The binder, a 90-residue helical miniprotein, covered a patch made mostly of loops, with some strand and helix, on an ABM domain-containing protein from Actinomycetota. All structures and outcomes here were predicted computationally, and none was tested by experiment.

Target sequence: MADLNYIDWHIHPFRAERWLEIWRPALDRALAYNARSCYLTRDIDDPLHFRQVTVWDDHTDFERYWYSDEIAALREAAINYFNKPLLPSWHTVAVDAAPVETP

Starting binder sequence: SAEQDRQDVREFEDVVRRLQEFIDEVNDPAERGQVTVDDAYFVLSLAAHVAAYVAEIGPDGPVSPELIDRFLRLNARFLPVAAAFIAANA

In the starting design, the first reference, helix 1 lay against target Phe14, Arg42 and the loop from Ile44 to Leu48. Helix 2 met target His12, Pro13, Phe14, Leu48, Asn83 and Lys84. Below, residues belong to the binder unless marked as the target's.

## Variant 1: Glu11Thr and Leu46Met

Glu11Thr with Leu46Met was predicted to be severely damaging. Glu11 had hydrogen-bonded to the backbone of target Phe14 and formed a salt bridge with target Arg42, while Leu46 lay against target Pro13 and Leu48. The variant could not be placed reliably. Threonine, short and uncharged, probably could not replace glutamate, though either edit may have contributed.

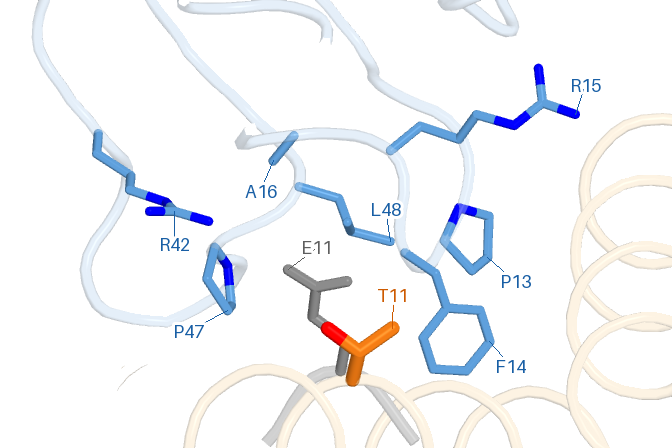
Glu11Thr near target Phe14 and Arg42, with the old side chain gray, the new one orange and target residues blue. The close-ups each come from a single predicted structure, whose polar contacts are dashed; the text follows the consensus of the predictions, so the two can differ.

## Variant 2: Arg10Val and Asp14Met

Predicted affinity increased with Arg10Val and Asp14Met, and this variant became the reference. Position 10 traded a hydrogen bond to the backbone of target Ile44 for contact with target Pro47. Asp14 had sat near the like charge of target Asp46, whereas Met14 rested on target Pro47 and Leu48. Less repulsion and better nonpolar contact plausibly outweighed the losses, which included the salt bridge from Arg18 to target Asp46.

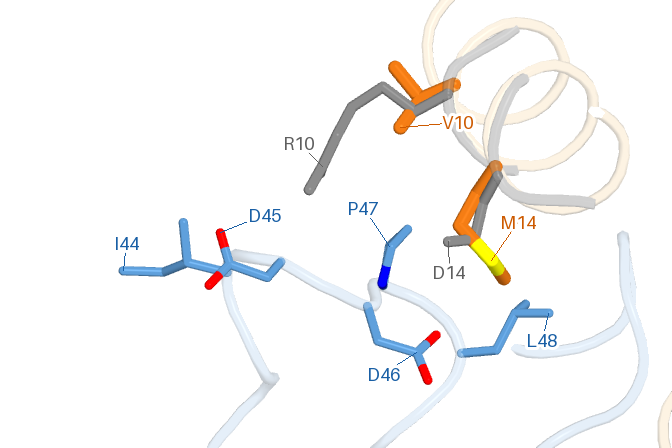
Arg10Val and Asp14Met beside target Ile44 to Leu48.

## Variant 3: Phe12Ile and Ser45Glu

Phe12Ile and Ser45Glu were predicted to diminish binding. Ile12 still touched target Phe14, but Glu45 lay against target His12 without serine's hydrogen bond to target Asn83. Losing either that bond or the aromatic ring could explain the decline.

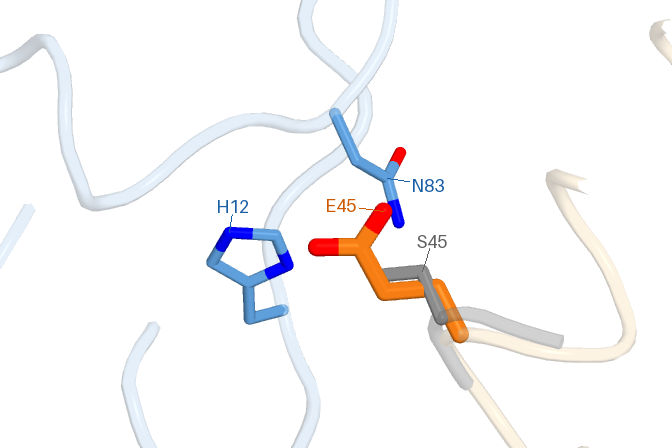
Ser45Glu with target His12 and Asn83.

## Variant 4: Phe42Trp and Leu46Phe

The pair Phe42Trp and Leu46Phe was predicted to be deleterious. Trp42 gained a hydrogen bond to the backbone of target Asn83 but lost contact with target His10. Phe46 reached beyond target Pro13 to target Leu48 and Asn83. The added contacts did not explain the outcome.

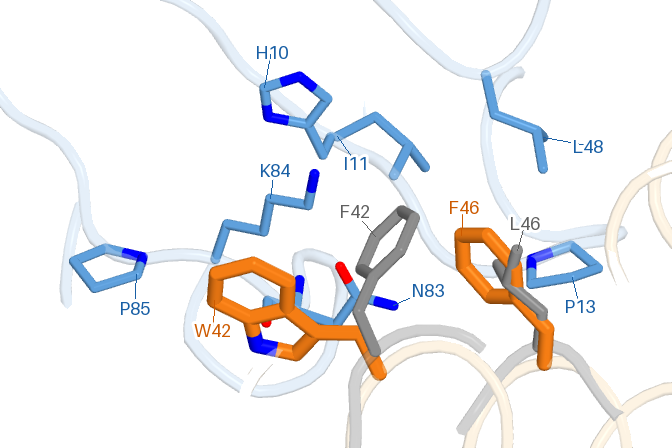
Phe42Trp and Leu46Phe among target His10, Pro13, Leu48, Asn83 and Lys84.

## Variant 5: Asp8Leu

With Asp8Leu alone, predicted affinity decreased. Both side chains touched target Phe14, and the variant added a hydrogen bond from Gln4 to target Glu17 and contact between Gln7 and target Arg42. The contacts offered no clear cause, though this position may be exposed enough to prefer a polar residue.

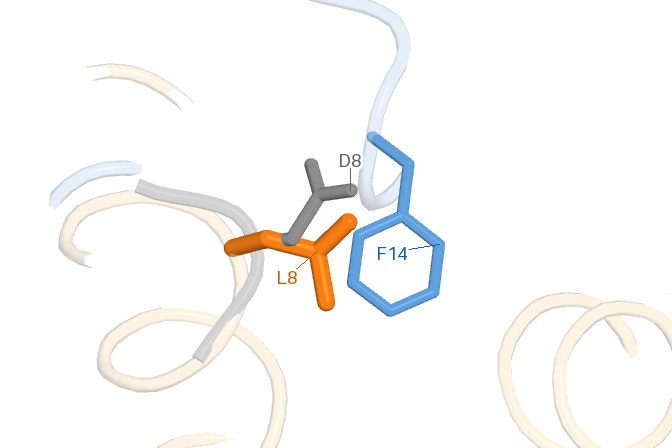
Asp8Leu beside target Phe14.

## Variant 6: Asp8Glu and Leu46Lys

Combining Asp8Glu with Leu46Lys was predicted to be damaging. Glu8 stayed against target Phe14, while Lys46 met target Pro13 and Leu48, a nonpolar setting that may suit a charge poorly. Ser45 also lost its hydrogen bond to target Asn83.

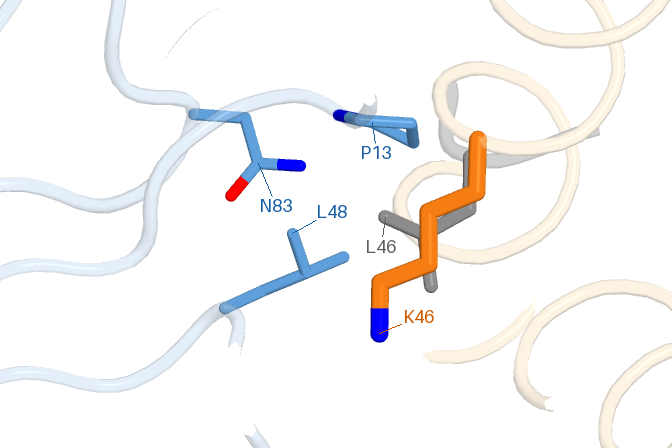
Leu46Lys near target Pro13, Leu48 and Asn83.

## Variant 7: Asp8Tyr and Phe42Leu

Asp8Tyr and Phe42Leu lowered predicted affinity. Tyr8 kept the contact with target Phe14. The smaller Leu42 retained target Asn83 and Lys84 but no longer reached target His10, and the Ser45 hydrogen bond disappeared. Helix 2 may have sat more loosely, although the edits were not separated.

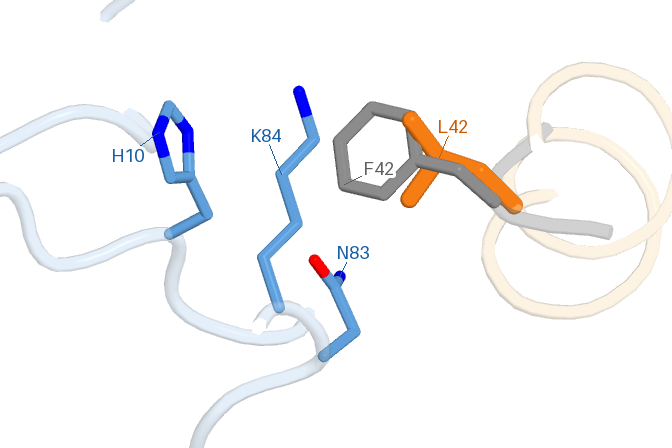
Phe42Leu with target His10, Asn83 and Lys84.

## Variant 8: Phe42Thr and His49Phe

Phe42Thr with His49Phe was predicted to be neutral, and the reference stayed. Thr42 only grazed target Lys84, giving up phenylalanine's broad contact, and Ser45 lost its bond to target Asn83. Phe49 kept target His12 and Pro13 and added target Arg15, so a gain there may have offset the losses.

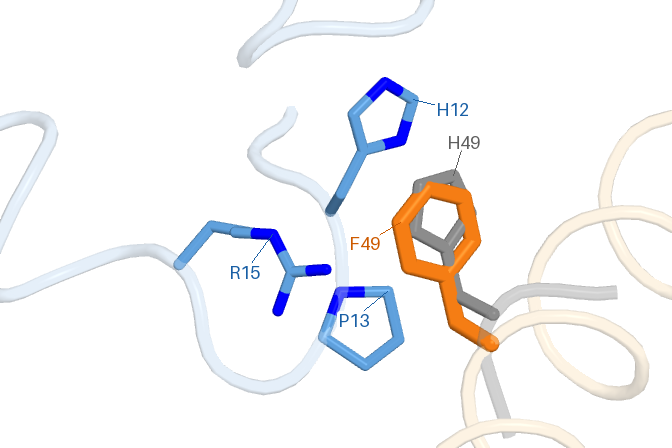
His49Phe beside target His12, Pro13 and Arg15.

## Variant 9: Asp8Phe and Val15Asp

Predicted affinity decreased sharply with Asp8Phe and Val15Asp. Asp8 had touched target Phe14, and Val15 had sat at the fringe of target Pro13 and Leu48. No dependable arrangement emerged for the variant. A carboxylate beside those nonpolar residues was a plausible cost, possibly compounded by replacing Asp8.

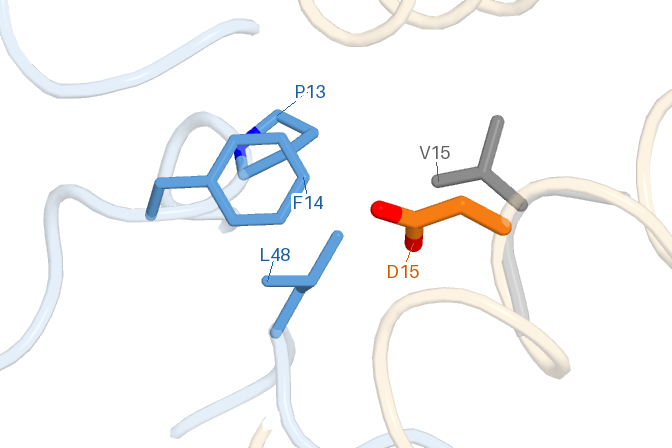
Val15Asp, overlaid on the reference pose, near target Pro13, Phe14 and Leu48.

## Variant 10: Glu11Leu and Val50Tyr

Together, Glu11Leu and Val50Tyr were predicted to be strongly deleterious. The binder's placement became uncertain, so new contacts could not be read. Leucine could supply neither glutamate's hydrogen bond nor its salt bridge, and tyrosine may have crowded target Phe14 where Val50 had fitted.

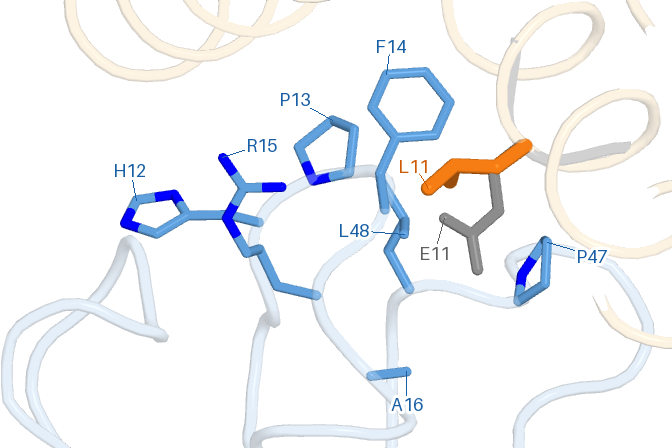
Glu11Leu, overlaid on the reference pose, near target Phe14, Pro47 and Leu48.

## Variant 11: Arg17Lys and Ser45Thr

Arg17Lys and Ser45Thr were predicted to be tolerated but were not kept. Arg17 had only brushed target Asp45, and Lys17 found no lasting partner. Thr45 touched target Asn83 without serine's hydrogen bond. A salt bridge from Arg18 to target Asp46 and a hydrogen bond from His49 to target His12 may have compensated.

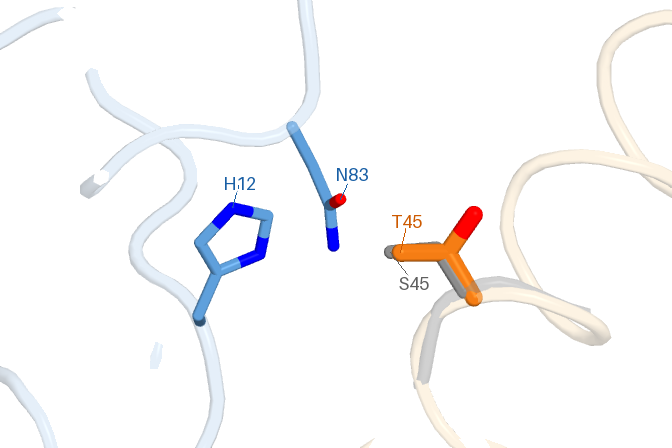
Ser45Thr with target His12 and Asn83.

## Variant 12: Gln7Arg and Leu46Phe

Gln7Arg plus Leu46Phe was predicted to diminish binding greatly. Gln7 had made only light contact. Arg7 formed a salt bridge with target Glu17 but also pressed against target Arg42, where repulsion may have dominated. Phe46 stayed on target Pro13, while Met14 lost target Leu48 and Ser45 switched its hydrogen bond from target Asn83 to target His12.

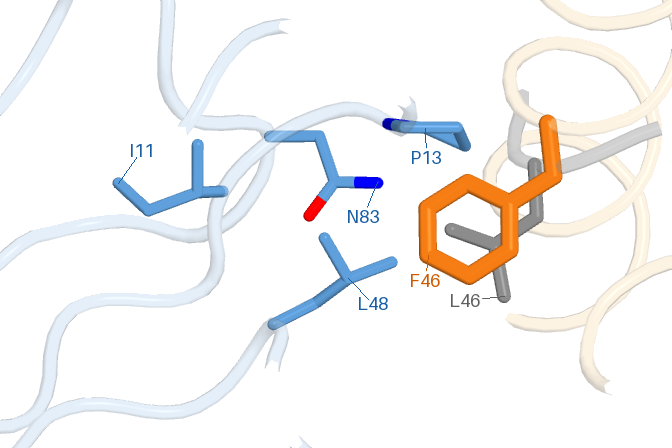
Leu46Phe among target Ile11, Pro13, Leu48 and Asn83.

## Variant 13: Phe12Ile and His49Ile

Phe12Ile and His49Ile brought a large decrease in predicted affinity. Ile12 still met target Phe14, and Ile49 kept target His12 and Pro13 while adding target Phe14, so the contacts gave no obvious reason. Since Phe49 had appeared in a neutral variant, flat rings may fit this loop better than branched side chains.

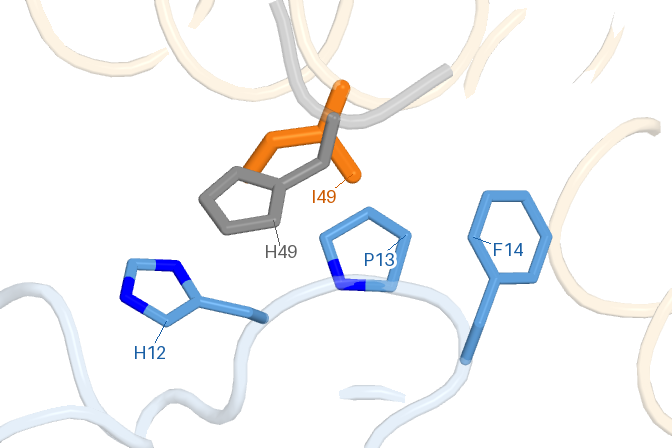
His49Ile beside target His12, Pro13 and Phe14.

## Variant 14: Ser45Asn and Ala55Glu

Ser45Asn with Ala55Glu was predicted to be advantageous, and both edits entered the reference. Where serine had bonded to target Asn83, the longer Asn45, whose amide can donate and accept hydrogen bonds, bridged target His12 and Asn83. The Phe42 backbone also bonded to target Asn83. Position 55 had no persistent target contact before or after, making Asn45 the likelier, though unproven, cause.

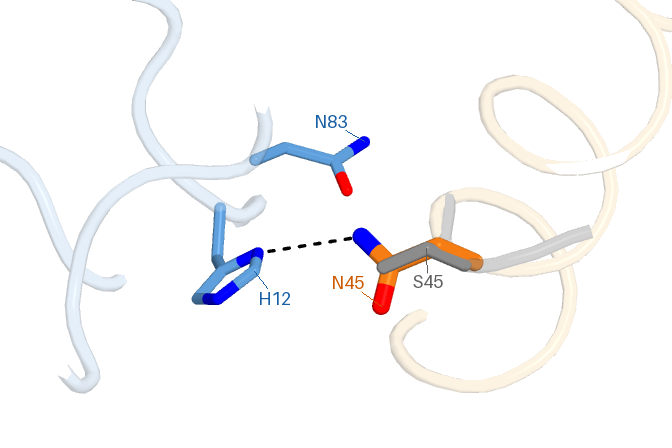
Ser45Asn with target His12 and Asn83.

## Variant 15: Met14Asn and Val15Thr

Met14Asn and Val15Thr were predicted to be highly damaging. Met14 had covered target Pro47 and Leu48, with Val15 close to target Pro13 and Leu48. The variant had no reliable placement, perhaps because both edits made a nonpolar stretch of the interface more polar.

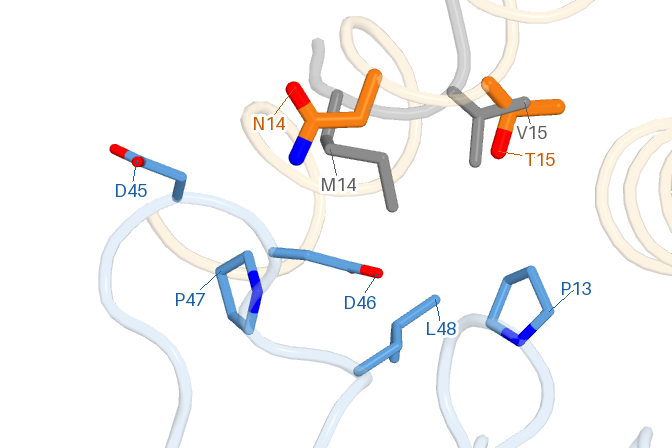
Met14Asn and Val15Thr near target Pro13, Asp46, Pro47 and Leu48.

## Variant 16: Gln4Glu

Gln4Glu left predicted affinity essentially unchanged and was not carried forward. Gln4 had skimmed target Glu17, and Glu4 lay against it despite their like charges. At the rim of the interface, water may have screened the repulsion.

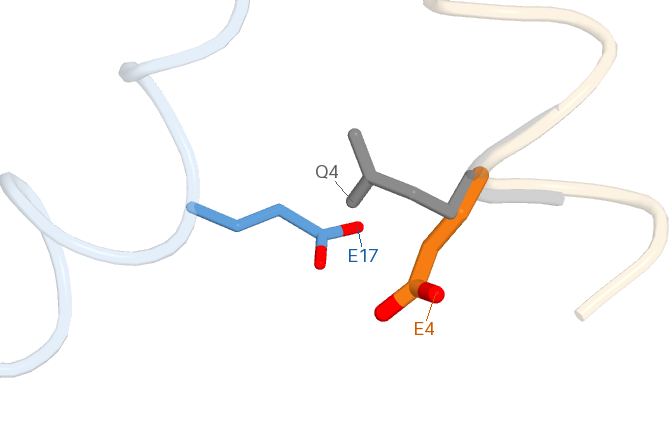
Gln4Glu beside target Glu17.

## Variant 17: Glu11Ile

On its own, Glu11Ile was predicted to be strongly deleterious. Ile11 touched target Pro13, Phe14, Pro47 and Leu48, but the hydrogen bond to the target Phe14 backbone and the salt bridge with target Arg42 were gone. Phe12, Met14 and Phe42 also lost contacts. This suggested that glutamate's polar bonds positioned both helices, consistent with variants 1 and 10.

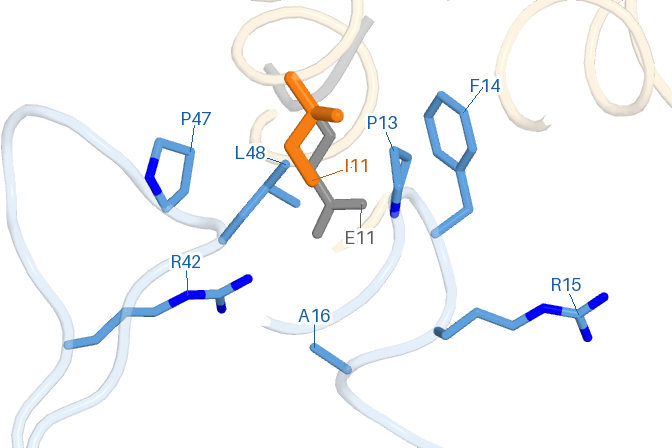
Glu11Ile among target Pro13, Phe14, Arg42, Pro47 and Leu48.

## Variant 18: Gln4His and Leu46Tyr

Gln4His with Leu46Tyr was predicted to be neutral, so the reference stood. His4 hydrogen-bonded to target Glu17. Tyr46 kept target Pro13, added target Leu48 and bonded to target Asp46, while Arg17 bonded to the backbone of target Asp45. Loss of the Phe42 backbone bond to target Asn83 may have helped cancel these gains.

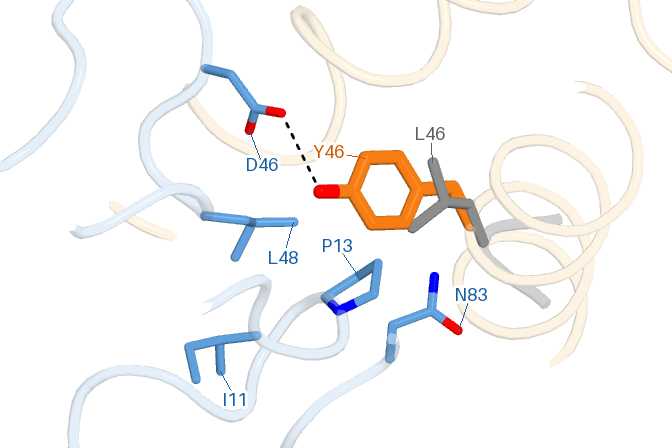
Leu46Tyr near target Pro13, Asp46, Leu48 and Asn83.

## Variant 19: Met14His

Met14His was predicted to boost binding and was kept. His14 preserved methionine's contacts with target Pro47 and Leu48 and added a hydrogen bond to target Asp46, while Leu46 regained target Leu48. Histidine apparently suited both parts of this loop, offering a ring to the nonpolar residues and a donor to the acid.

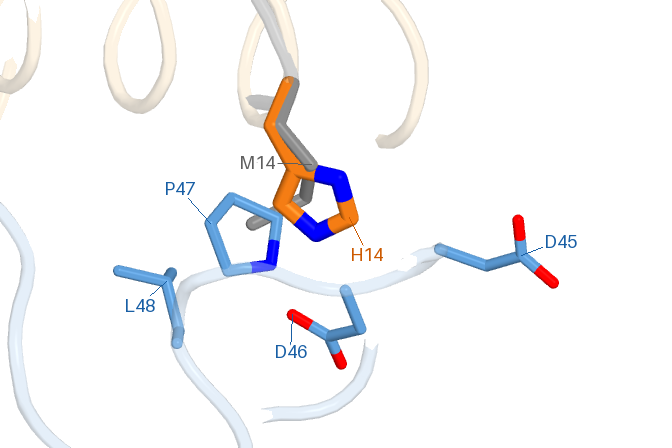
Met14His beside target Asp45, Asp46, Pro47 and Leu48.

## The final design

Variant 19 was the best overall, with predicted binding far better than that of the start. It carried Arg10Val, Asp14His (by way of methionine), Ser45Asn and Ala55Glu, and its interface was modelled with confidence.

Final binder sequence: SAEQDRQDVVEFEHVVRRLQEFIDEVNDPAERGQVTVDDAYFVLNLAAHVAAYVEEIGPDGPVSPELIDRFLRLNARFLPVAAAFIAANA

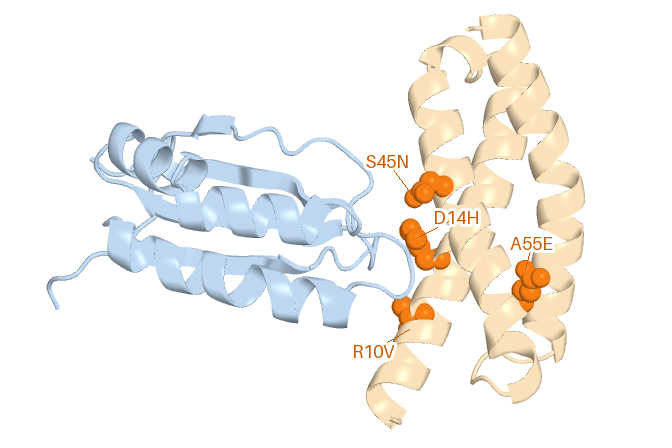
The final complex, with the target pale blue, the binder pale orange and side chains that differ from the start as orange spheres.

## What the target wanted

On helix 1, the predictions favored glutamate at position 11, linking the target Phe14 backbone to target Arg42. Target Phe14 was further surrounded by Asp8, Phe12, Val50 and Tyr53. The loop from target Asp46 to Leu48 was best met by histidine at 14, combining packing with a hydrogen bond, alongside small nonpolar valines at 10 and 15.

On helix 2, they favored asparagine at 45 between target His12 and Asn83, with phenylalanine at 42, leucine at 46 and a ring at 49, though this evidence came from paired edits. Peripheral positions 4 and 17 accepted the changes tried.

The predictions argued most directly against nonpolar replacements for Glu11 or Asp8. Paired edits also cautioned against acids at 14 or 15, small polar residues at both, positive charge at 7 or 46, and isoleucine at 12 or 49. Extra contacts alone did not reliably raise predicted affinity.